# Mutating a minibinder against angiopoietin-4-like isoform X1

The target is angiopoietin-4-like isoform X1 from the ananassae subgroup, possibly a single domain of it.

Target sequence: MSKTKTEAQTEALTDRCRPTSNGAFEVQDIQIPNTESFKVVCRSSKILASDLMMVYRKPFNSKEFNRTLEQYTSGFGNVSTIQTRGFFIGLERLHLLTNKNPHELIIFVYPSGKLKEIRCDNFVLGSKSEGYIVKTLSECSADSSILSQGLKFATFDLNDENSHRNKAHKWGFGWWIDSGCVL

Starting binder: RRKATKEELSELKKEIMEANRGEMEEYDKLIKEMEDDDDDDEEERRRRRARFLLIFLILKSIN

Folding the sequences together gives this model.
């Protein structure tokens, strides 16, 4: 129980990914102020001097994503560089990160056999009391069809206005869902 | 700066495609099997497919 203090002198944890070796994916510990540290998958580019943080990775047909609101709030899954393993850092962490400073959102989605990439310049997630609403999602390179500003997060155990609602049950994973939305 | 981001994302896209190639084949086969049920409208088909989607979200800090 004694090694953690020594590391704090050389590299203090921040809420940003650090550069990765040769632009590879790496698991890193990060810390949002006043919260416990947690693991994310990071990747950097020396051209951009930028940090990419993978916060959500759902592989094909993952039953492990049929999780409760509590699990989605706090995060779940094994954070690793193995891309066929799923994880989510949690809605609360995503809310805190996107409210602390500006972030772009990059979405990869595989519909109909073609990997689609969407880049949005502004992404802000609302608080728990706001239903983790997509508060801002703007200046996107294309329509993602899966994520829109104004959508609130839903899980199978969320039983609010339910007759219109529990599409998370039908889809088999939690997501920002609208009545009548195609995702 | 937007161009440099595009180049980096192209490389990331290739890595995701390569790492998931086998499961993409399984997914494509599953979708074909679902398409053989022509009783549902297009909206309902999209809802059934949603649970099988691969989805990655990546943040980039602007500062």

Nothing here is measured experimentally; every structure and every effect on binding is a computational prediction.

## Step 1: E26→R + S61→N

True or false: relative to the starting binder, E26→R + S61→N would favor binding?

Result: True, as predicted binding improves.

On the binder's strand, S61 hydrogen-bonds to target R16, whereas N61 rests against both R16 and H103 of the target. Binder position 26 makes no lasting contact before or after. The broader fit of asparagine may explain the gain, though neither mutation is tested alone. Both enter the template, the best design so far, on which the next step builds.

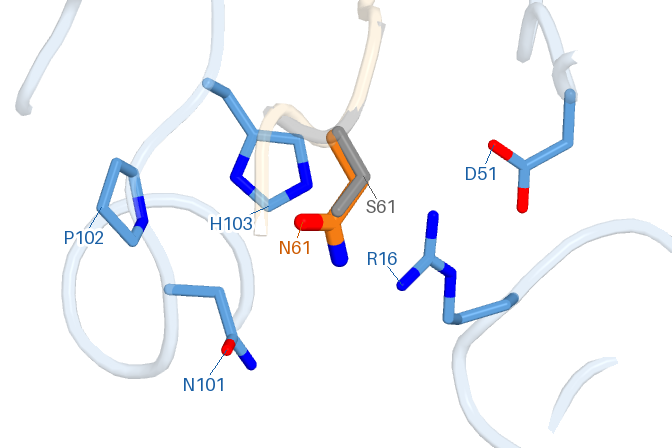
S61→N, with the old side chain in gray, the new one in orange, and target residues including R16 and H103 in blue. Dashes in these pictures mark polar contacts in a single prediction; the text counts only contacts that most of the models share.

## Step 2: A19→V + L54→R

Suppose A19→V + L54→R were introduced. What would happen to binding?

Result: It is predicted to weaken greatly, so the template stays.

Position 19, in the binder's first helix, touches target Q83 either way. In the loop before the binder's strand, R54 keeps leucine's contacts with target P59, F60 and Y110, but binder D28 loses its hydrogen bond to that tyrosine. A charge may be poorly tolerated among these largely nonpolar rings.

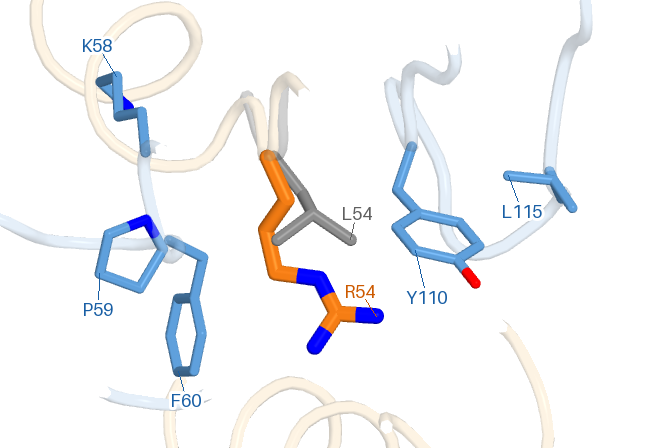
L54→R beside target P59, F60 and Y110.

## Step 3: L54→V + N61→D

How about L54→V + N61→D: good idea or bad idea for binding?

Result: Bad idea; predicted binding drops, and neither is kept.

Binder V54 retains the backbone hydrogen bond to target Y110 but no longer packs against it. Binder D61 gains a salt bridge to target R16 and a hydrogen bond to target N101. Those polar gains may be too small to repay the lost packing.

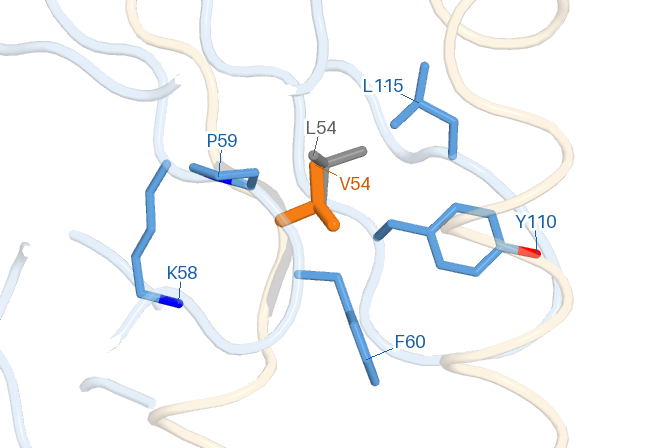
L54→V with target P59, F60 and Y110.

## Step 4: E8→H + L9→Y + K60→V

Is binding impaired by E8→H + L9→Y + K60→V?

Result: Yes, the prediction is impaired binding. The template stands.

In the binder's first helix, H8 and Y9 add hydrogen bonds to the target's I47 backbone and E104, respectively. Binder V60 trades lysine's hydrogen bond to target S50 for packing against target E104 and I106. The salt bridge to target D121 passes from binder K3 to R2. These mixed changes offer no clear explanation.

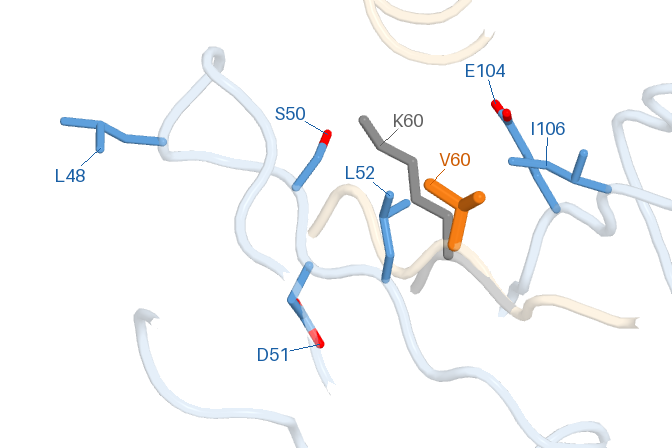
K60→V among target S50, L52, E104 and I106.

## Step 5: E23→Q + A50→G + L54→K

With E23→Q + A50→G + L54→K, is binding tightened or loosened?

Result: Loosened, going by the prediction. All three are discarded.

In the binder's second helix, A50 lies against target W171; glycine only grazes it and generally destabilizes helices. Binder K54 reaches the backbone of target Q83 but gives up packing against target Y110, while binder Q23 adds contact with target T84. Either loss of aromatic contact could be responsible.

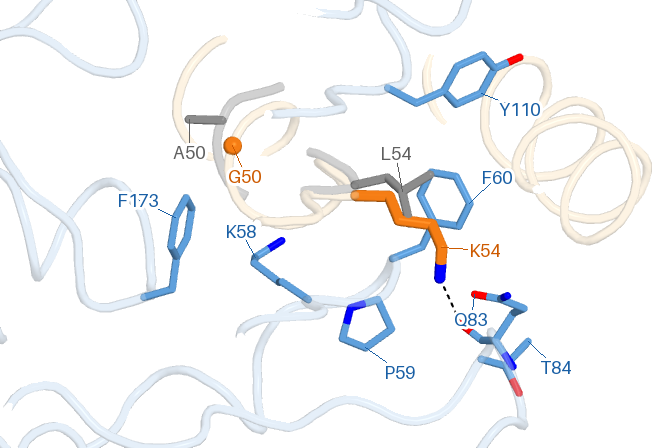
L54→K + A50→G near target F60, Q83, Y110 and F173.

## Step 6: N20→T + L57→W

What impact does N20→T + L57→W have on binding strength?

Result: Computed binding strength decreases, leaving the template unchanged.

Binder L57 points from the strand into a pocket lined by target Y56, L105, I107, W175 and W176. Tryptophan also reaches target L94, F123 and L147, but binder I55 and L59 lose touch with target F173 and L97, respectively. The large ring may crowd its neighbors. Binder T20 merely sits more firmly against target Q83.

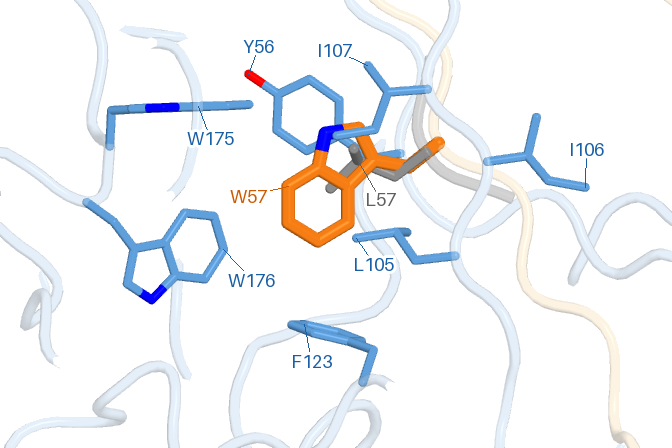
L57→W amid target Y56, L105, I107, W175 and W176.

## Step 7: R47→N + I62→L

True or false: relative to the template, R47→N + I62→L would favor binding?

Result: True in the model, and both join the template.

In the binder's second helix, R47 holds a positive charge near target K170. Asparagine removes that likely repulsion, packs against target K170 and W171, and hydrogen-bonds to the tryptophan. Near the binder's end, L62 extends its packing from target P102 to H103 and E104. Either mutation, or both, could supply the benefit.

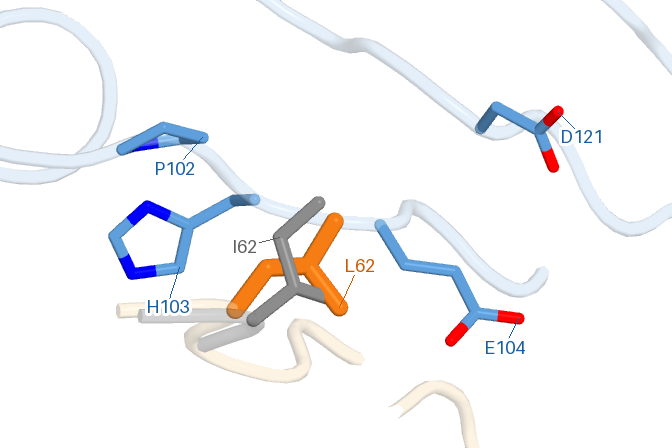
I62→L alongside target P102, H103 and E104.

## Step 8: K6→Q + M17→E

Suppose the binder carried K6→Q + M17→E. What would happen to binding?

Result: Little change is predicted, and the template stays.

Binder K6 has no stable partner, and glutamine only brushes target R119. Binder E17 leans on target L115 just as methionine does. Both positions seem peripheral enough to accept these replacements.

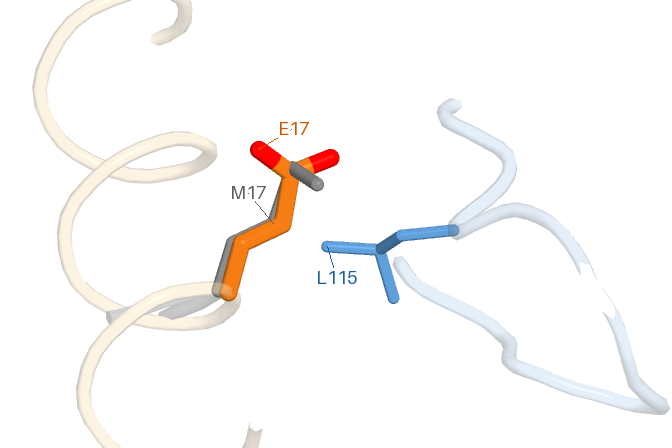
M17→E next to target L115.

## Step 9: E23→F + Y27→M

Is E23→F + Y27→M a good idea or a bad one for binding?

Result: A bad one; modelled affinity falls, so both are dropped.

Both positions face target F60 from the binder's first helix. Binder F23 adds contact with target T84, but binder M27 loses tyrosine's contact with target N61, and binder D28 loses a hydrogen bond to target S112. A flexible methionine may support this patch less well than a ring.

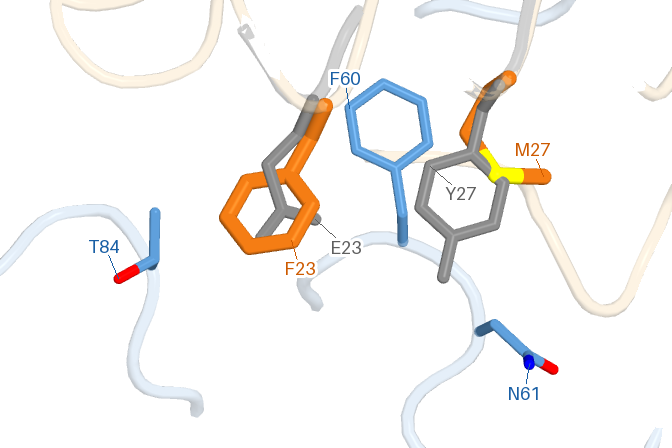
E23→F + Y27→M with target F60, N61 and T84.

## Step 10: L54→F + F56→M

Is binding impaired by L54→F + F56→M?

Result: No, predicted binding is preserved. Without a gain, the template stands.

Binder F54 still lies against target F60 and Y110, exchanging target P59 for L115. On the strand, binder M56 keeps phenylalanine's contacts with target M54, R57 and F108. Both sites remain hydrophobic and retain their backbone hydrogen bonds, which probably explains the tolerance.

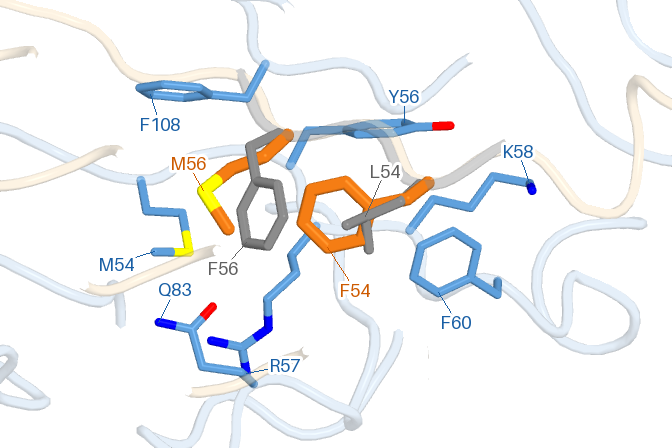
L54→F + F56→M near target M54, R57, F60 and F108.

## Step 11: E15→L + I55→D + N61→L

Does E15→L + I55→D + N61→L tighten binding or loosen it?

Result: It loosens predicted binding severely. None is retained.

Binder I55 nestles among target Y56, I146, F173 and W175. Aspartate keeps the backbone pairing with target K58 but abandons that cluster, where burying a charge would be costly. Binder L15 also forfeits glutamate's salt bridge to target R43, while binder L61 adds contact with target N101. The aspartate is the leading suspect, though it is not tested alone.

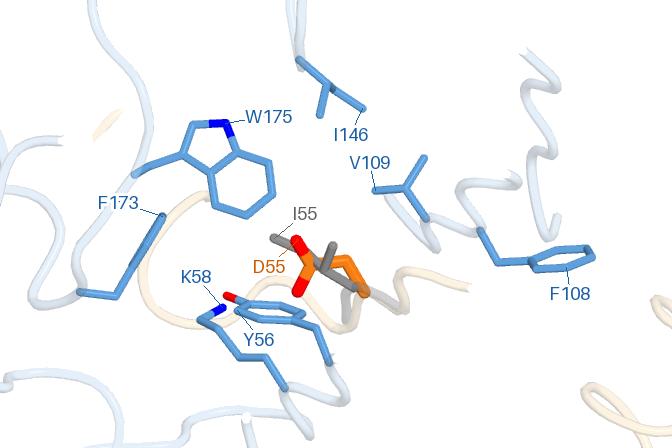
I55→D with target Y56, K58, I146, F173 and W175.

## Step 12: R2→I + E23→P + M24→L

How does R2→I + E23→P + M24→L affect binding strength?

Result: Binding strength is expected to decrease, so the template holds.

Binder position 2 has no consistent target contact either way. Binder P23 still touches target F60, but proline lacks the amide hydrogen that a helix uses and may distort it. Binder L24 keeps target Y110 and loses target F60. Helix strain is a plausible cause.

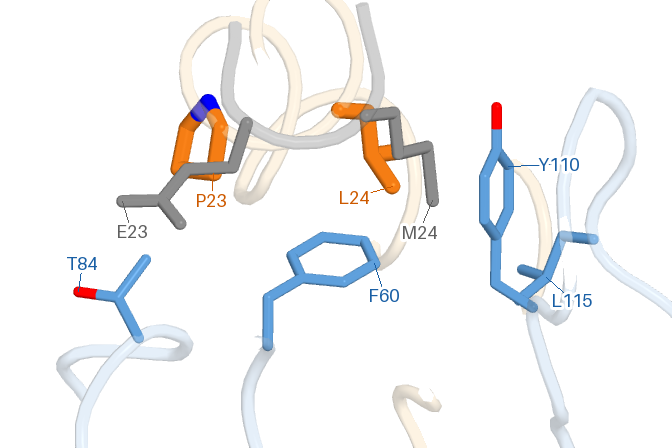
E23→P + M24→L beside target F60, T84 and Y110.

## Step 13: E8→G + L9→F + E23→N

True or false: E8→G + L9→F + E23→N would improve on the template's binding?

Result: False; the computation disfavors it, and the mutations are set aside.

Glycine erases binder E8's hydrogen bond to target S50 and its packing against target S45 and L52. Binder F9 picks up target L48 but leaves I106 and R119, while binder N23 stays on target F60. The front of the first helix appears less securely seated.

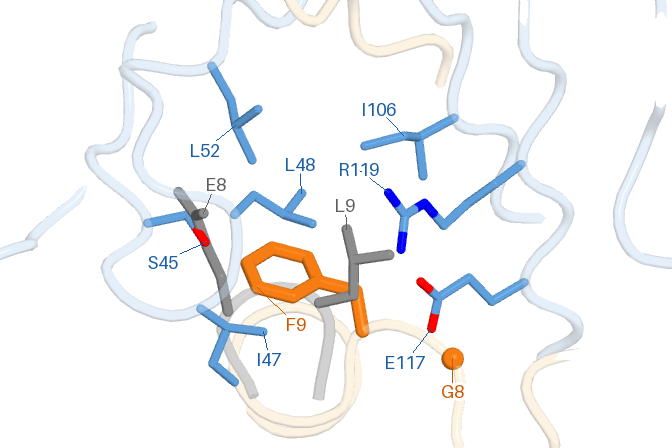
E8→G + L9→F near target S45, L48, L52, I106 and R119.

## Step 14: L57→W + K60→T

Suppose we introduce L57→W + K60→T. What becomes of binding?

Result: It weakens in the prediction, and we keep the template.

The binder shifts on the target. Its W57 leaves leucine's pocket for target L52, M53, M54 and I106, with its backbone now paired to I106. Binder T60 likewise switches backbone partners, from target E104 to D51. The strand seems to slip out of register. Together with step 6, this suggests that tryptophan is too bulky here.

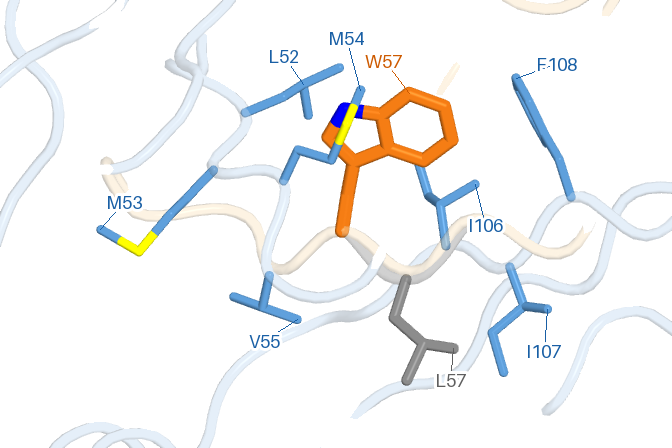
L57→W with target L52, M53, M54 and I106.

## Step 15: L9→M + L59→T

And L9→M + L59→T: good idea or bad idea?

Result: Bad idea; predicted binding drops steeply. Neither is adopted.

Binder M9 keeps leucine's partners. Binder L59, however, sits in a largely nonpolar pocket formed by target residues including V55, L94 and F123. Threonine ends up by target R16, N101 and H103 instead, the backbone bond to target M53 disappears, and the binder moves. A small polar side chain probably cannot anchor this end of the strand.

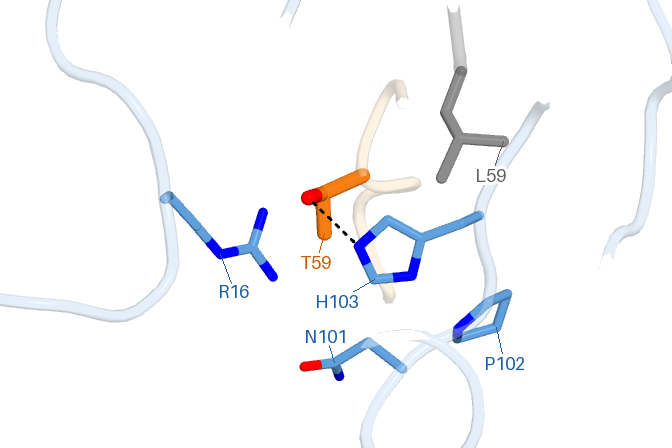
L59→T near target R16, N101 and H103, with the old binder overlaid on the new pose.

## Step 16: M24→F + F52→A

Does M24→F + F52→A impair binding?

Result: Yes, modelled binding is impaired, so the template remains.

Binder F24 keeps target Y110 but loses target F60. At the end of the binder's second helix, A52 gives up phenylalanine's packing against target N61, instead bonding to its backbone and touching target F60. Removing the ring may be the cost, but the contacts do not settle it.

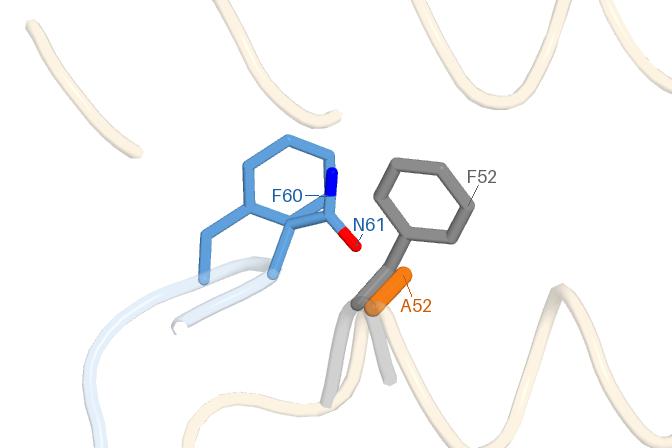
F52→A beside target F60 and N61.

## Step 17: D28→I + N47→W + N63→L

With D28→I + N47→W + N63→L, is binding tightened or loosened?

Result: Loosened, by the look of the prediction. None carries forward.

Binder D28 hydrogen-bonds to target Y110, S112 and the G113 backbone, which isoleucine's side chain cannot do. Binder W47 still touches target K170 and W171 but loses the hydrogen bond to the latter. Binder L63 preserves the existing contacts. The lost polar interactions are the likeliest explanation.

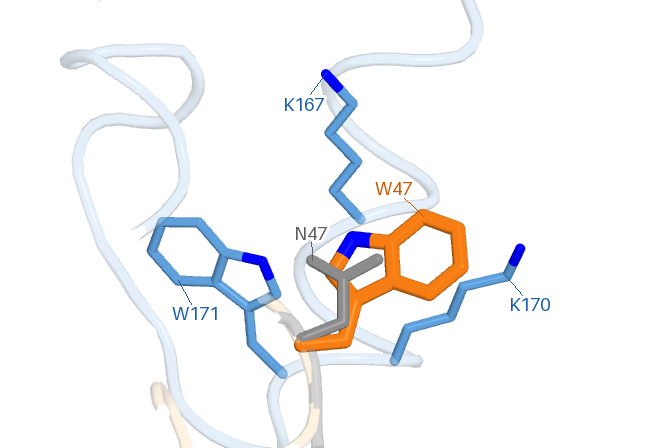
N47→W near target K167, K170 and W171.

## Step 18: L9→V + M24→F + L54→P

What is the impact of L9→V + M24→F + L54→P on binding strength?

Result: Predicted binding strength increases, and all three enter the template.

Binder V9 trades target E117 for the nonpolar F108, and binder F24 lies against target Y110 and L115. Binder P54 keeps its packing against target F60 and Y110, along with the backbone bond to Y110. Proline may stiffen the loop in a suitable shape. Credit cannot be divided, however, and M24→F also appears in the unsuccessful step 16.

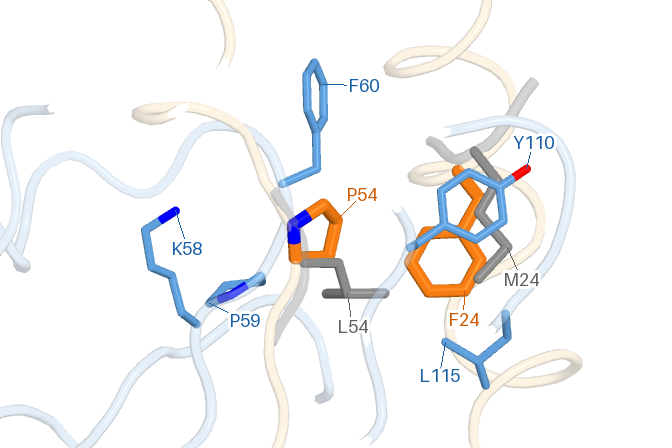
M24→F + L54→P with target F60, Y110 and L115.

## What does this target want from a binder?

The best design combines steps 1, 7 and 18. It is predicted to bind far better than the starting binder, with a confidently modelled interface.

Final binder: RRKATKEEVSELKKEIMEANRGEFERYDKLIKEMEDDDDDDEEERRNRRARFLPIFLILKNLN

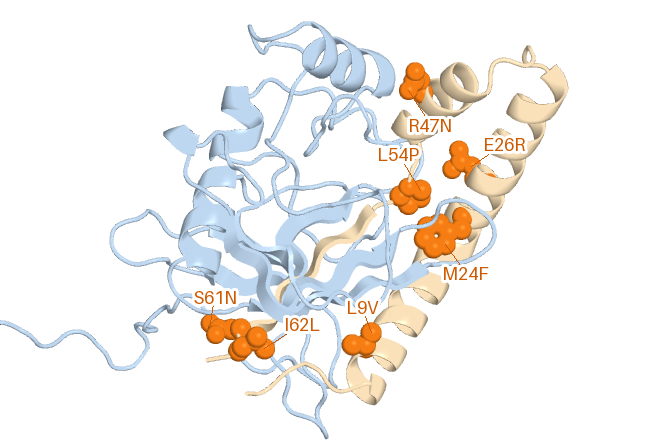
The final complex, with the target in pale blue, the binder in pale orange, and side chains that differ from the start as orange spheres.

The predictions favor a binder strand that pairs its backbone with the target's strands and supplies hydrophobic side chains from I55 through L59. Binder I55, L57 and L59 appear to be the anchors, while position 56 accepts phenylalanine or methionine. Just before the strand, position 54 does best with a nonpolar residue that packs against both F60 and Y110 of the target, as proline, leucine and phenylalanine do. At the far end, the favored binder carries N61 and L62.

On the helices, the predictions favor nonpolar binder residues at 9, 12, 16 and 24, covering the target surface around F108, Y110 and L115. They also favor keeping particular polar partners: binder E15 for target R43, binder E8 for target S50, binder D28 for target Y110, and a neutral binder N47 beside target K170 and W171.

They disfavor binders with a charge at 54 or 55, tryptophan at 57, threonine at 59, or glycine or proline at the helical positions tried. Because every step combines mutations, each of these preferences remains an inference.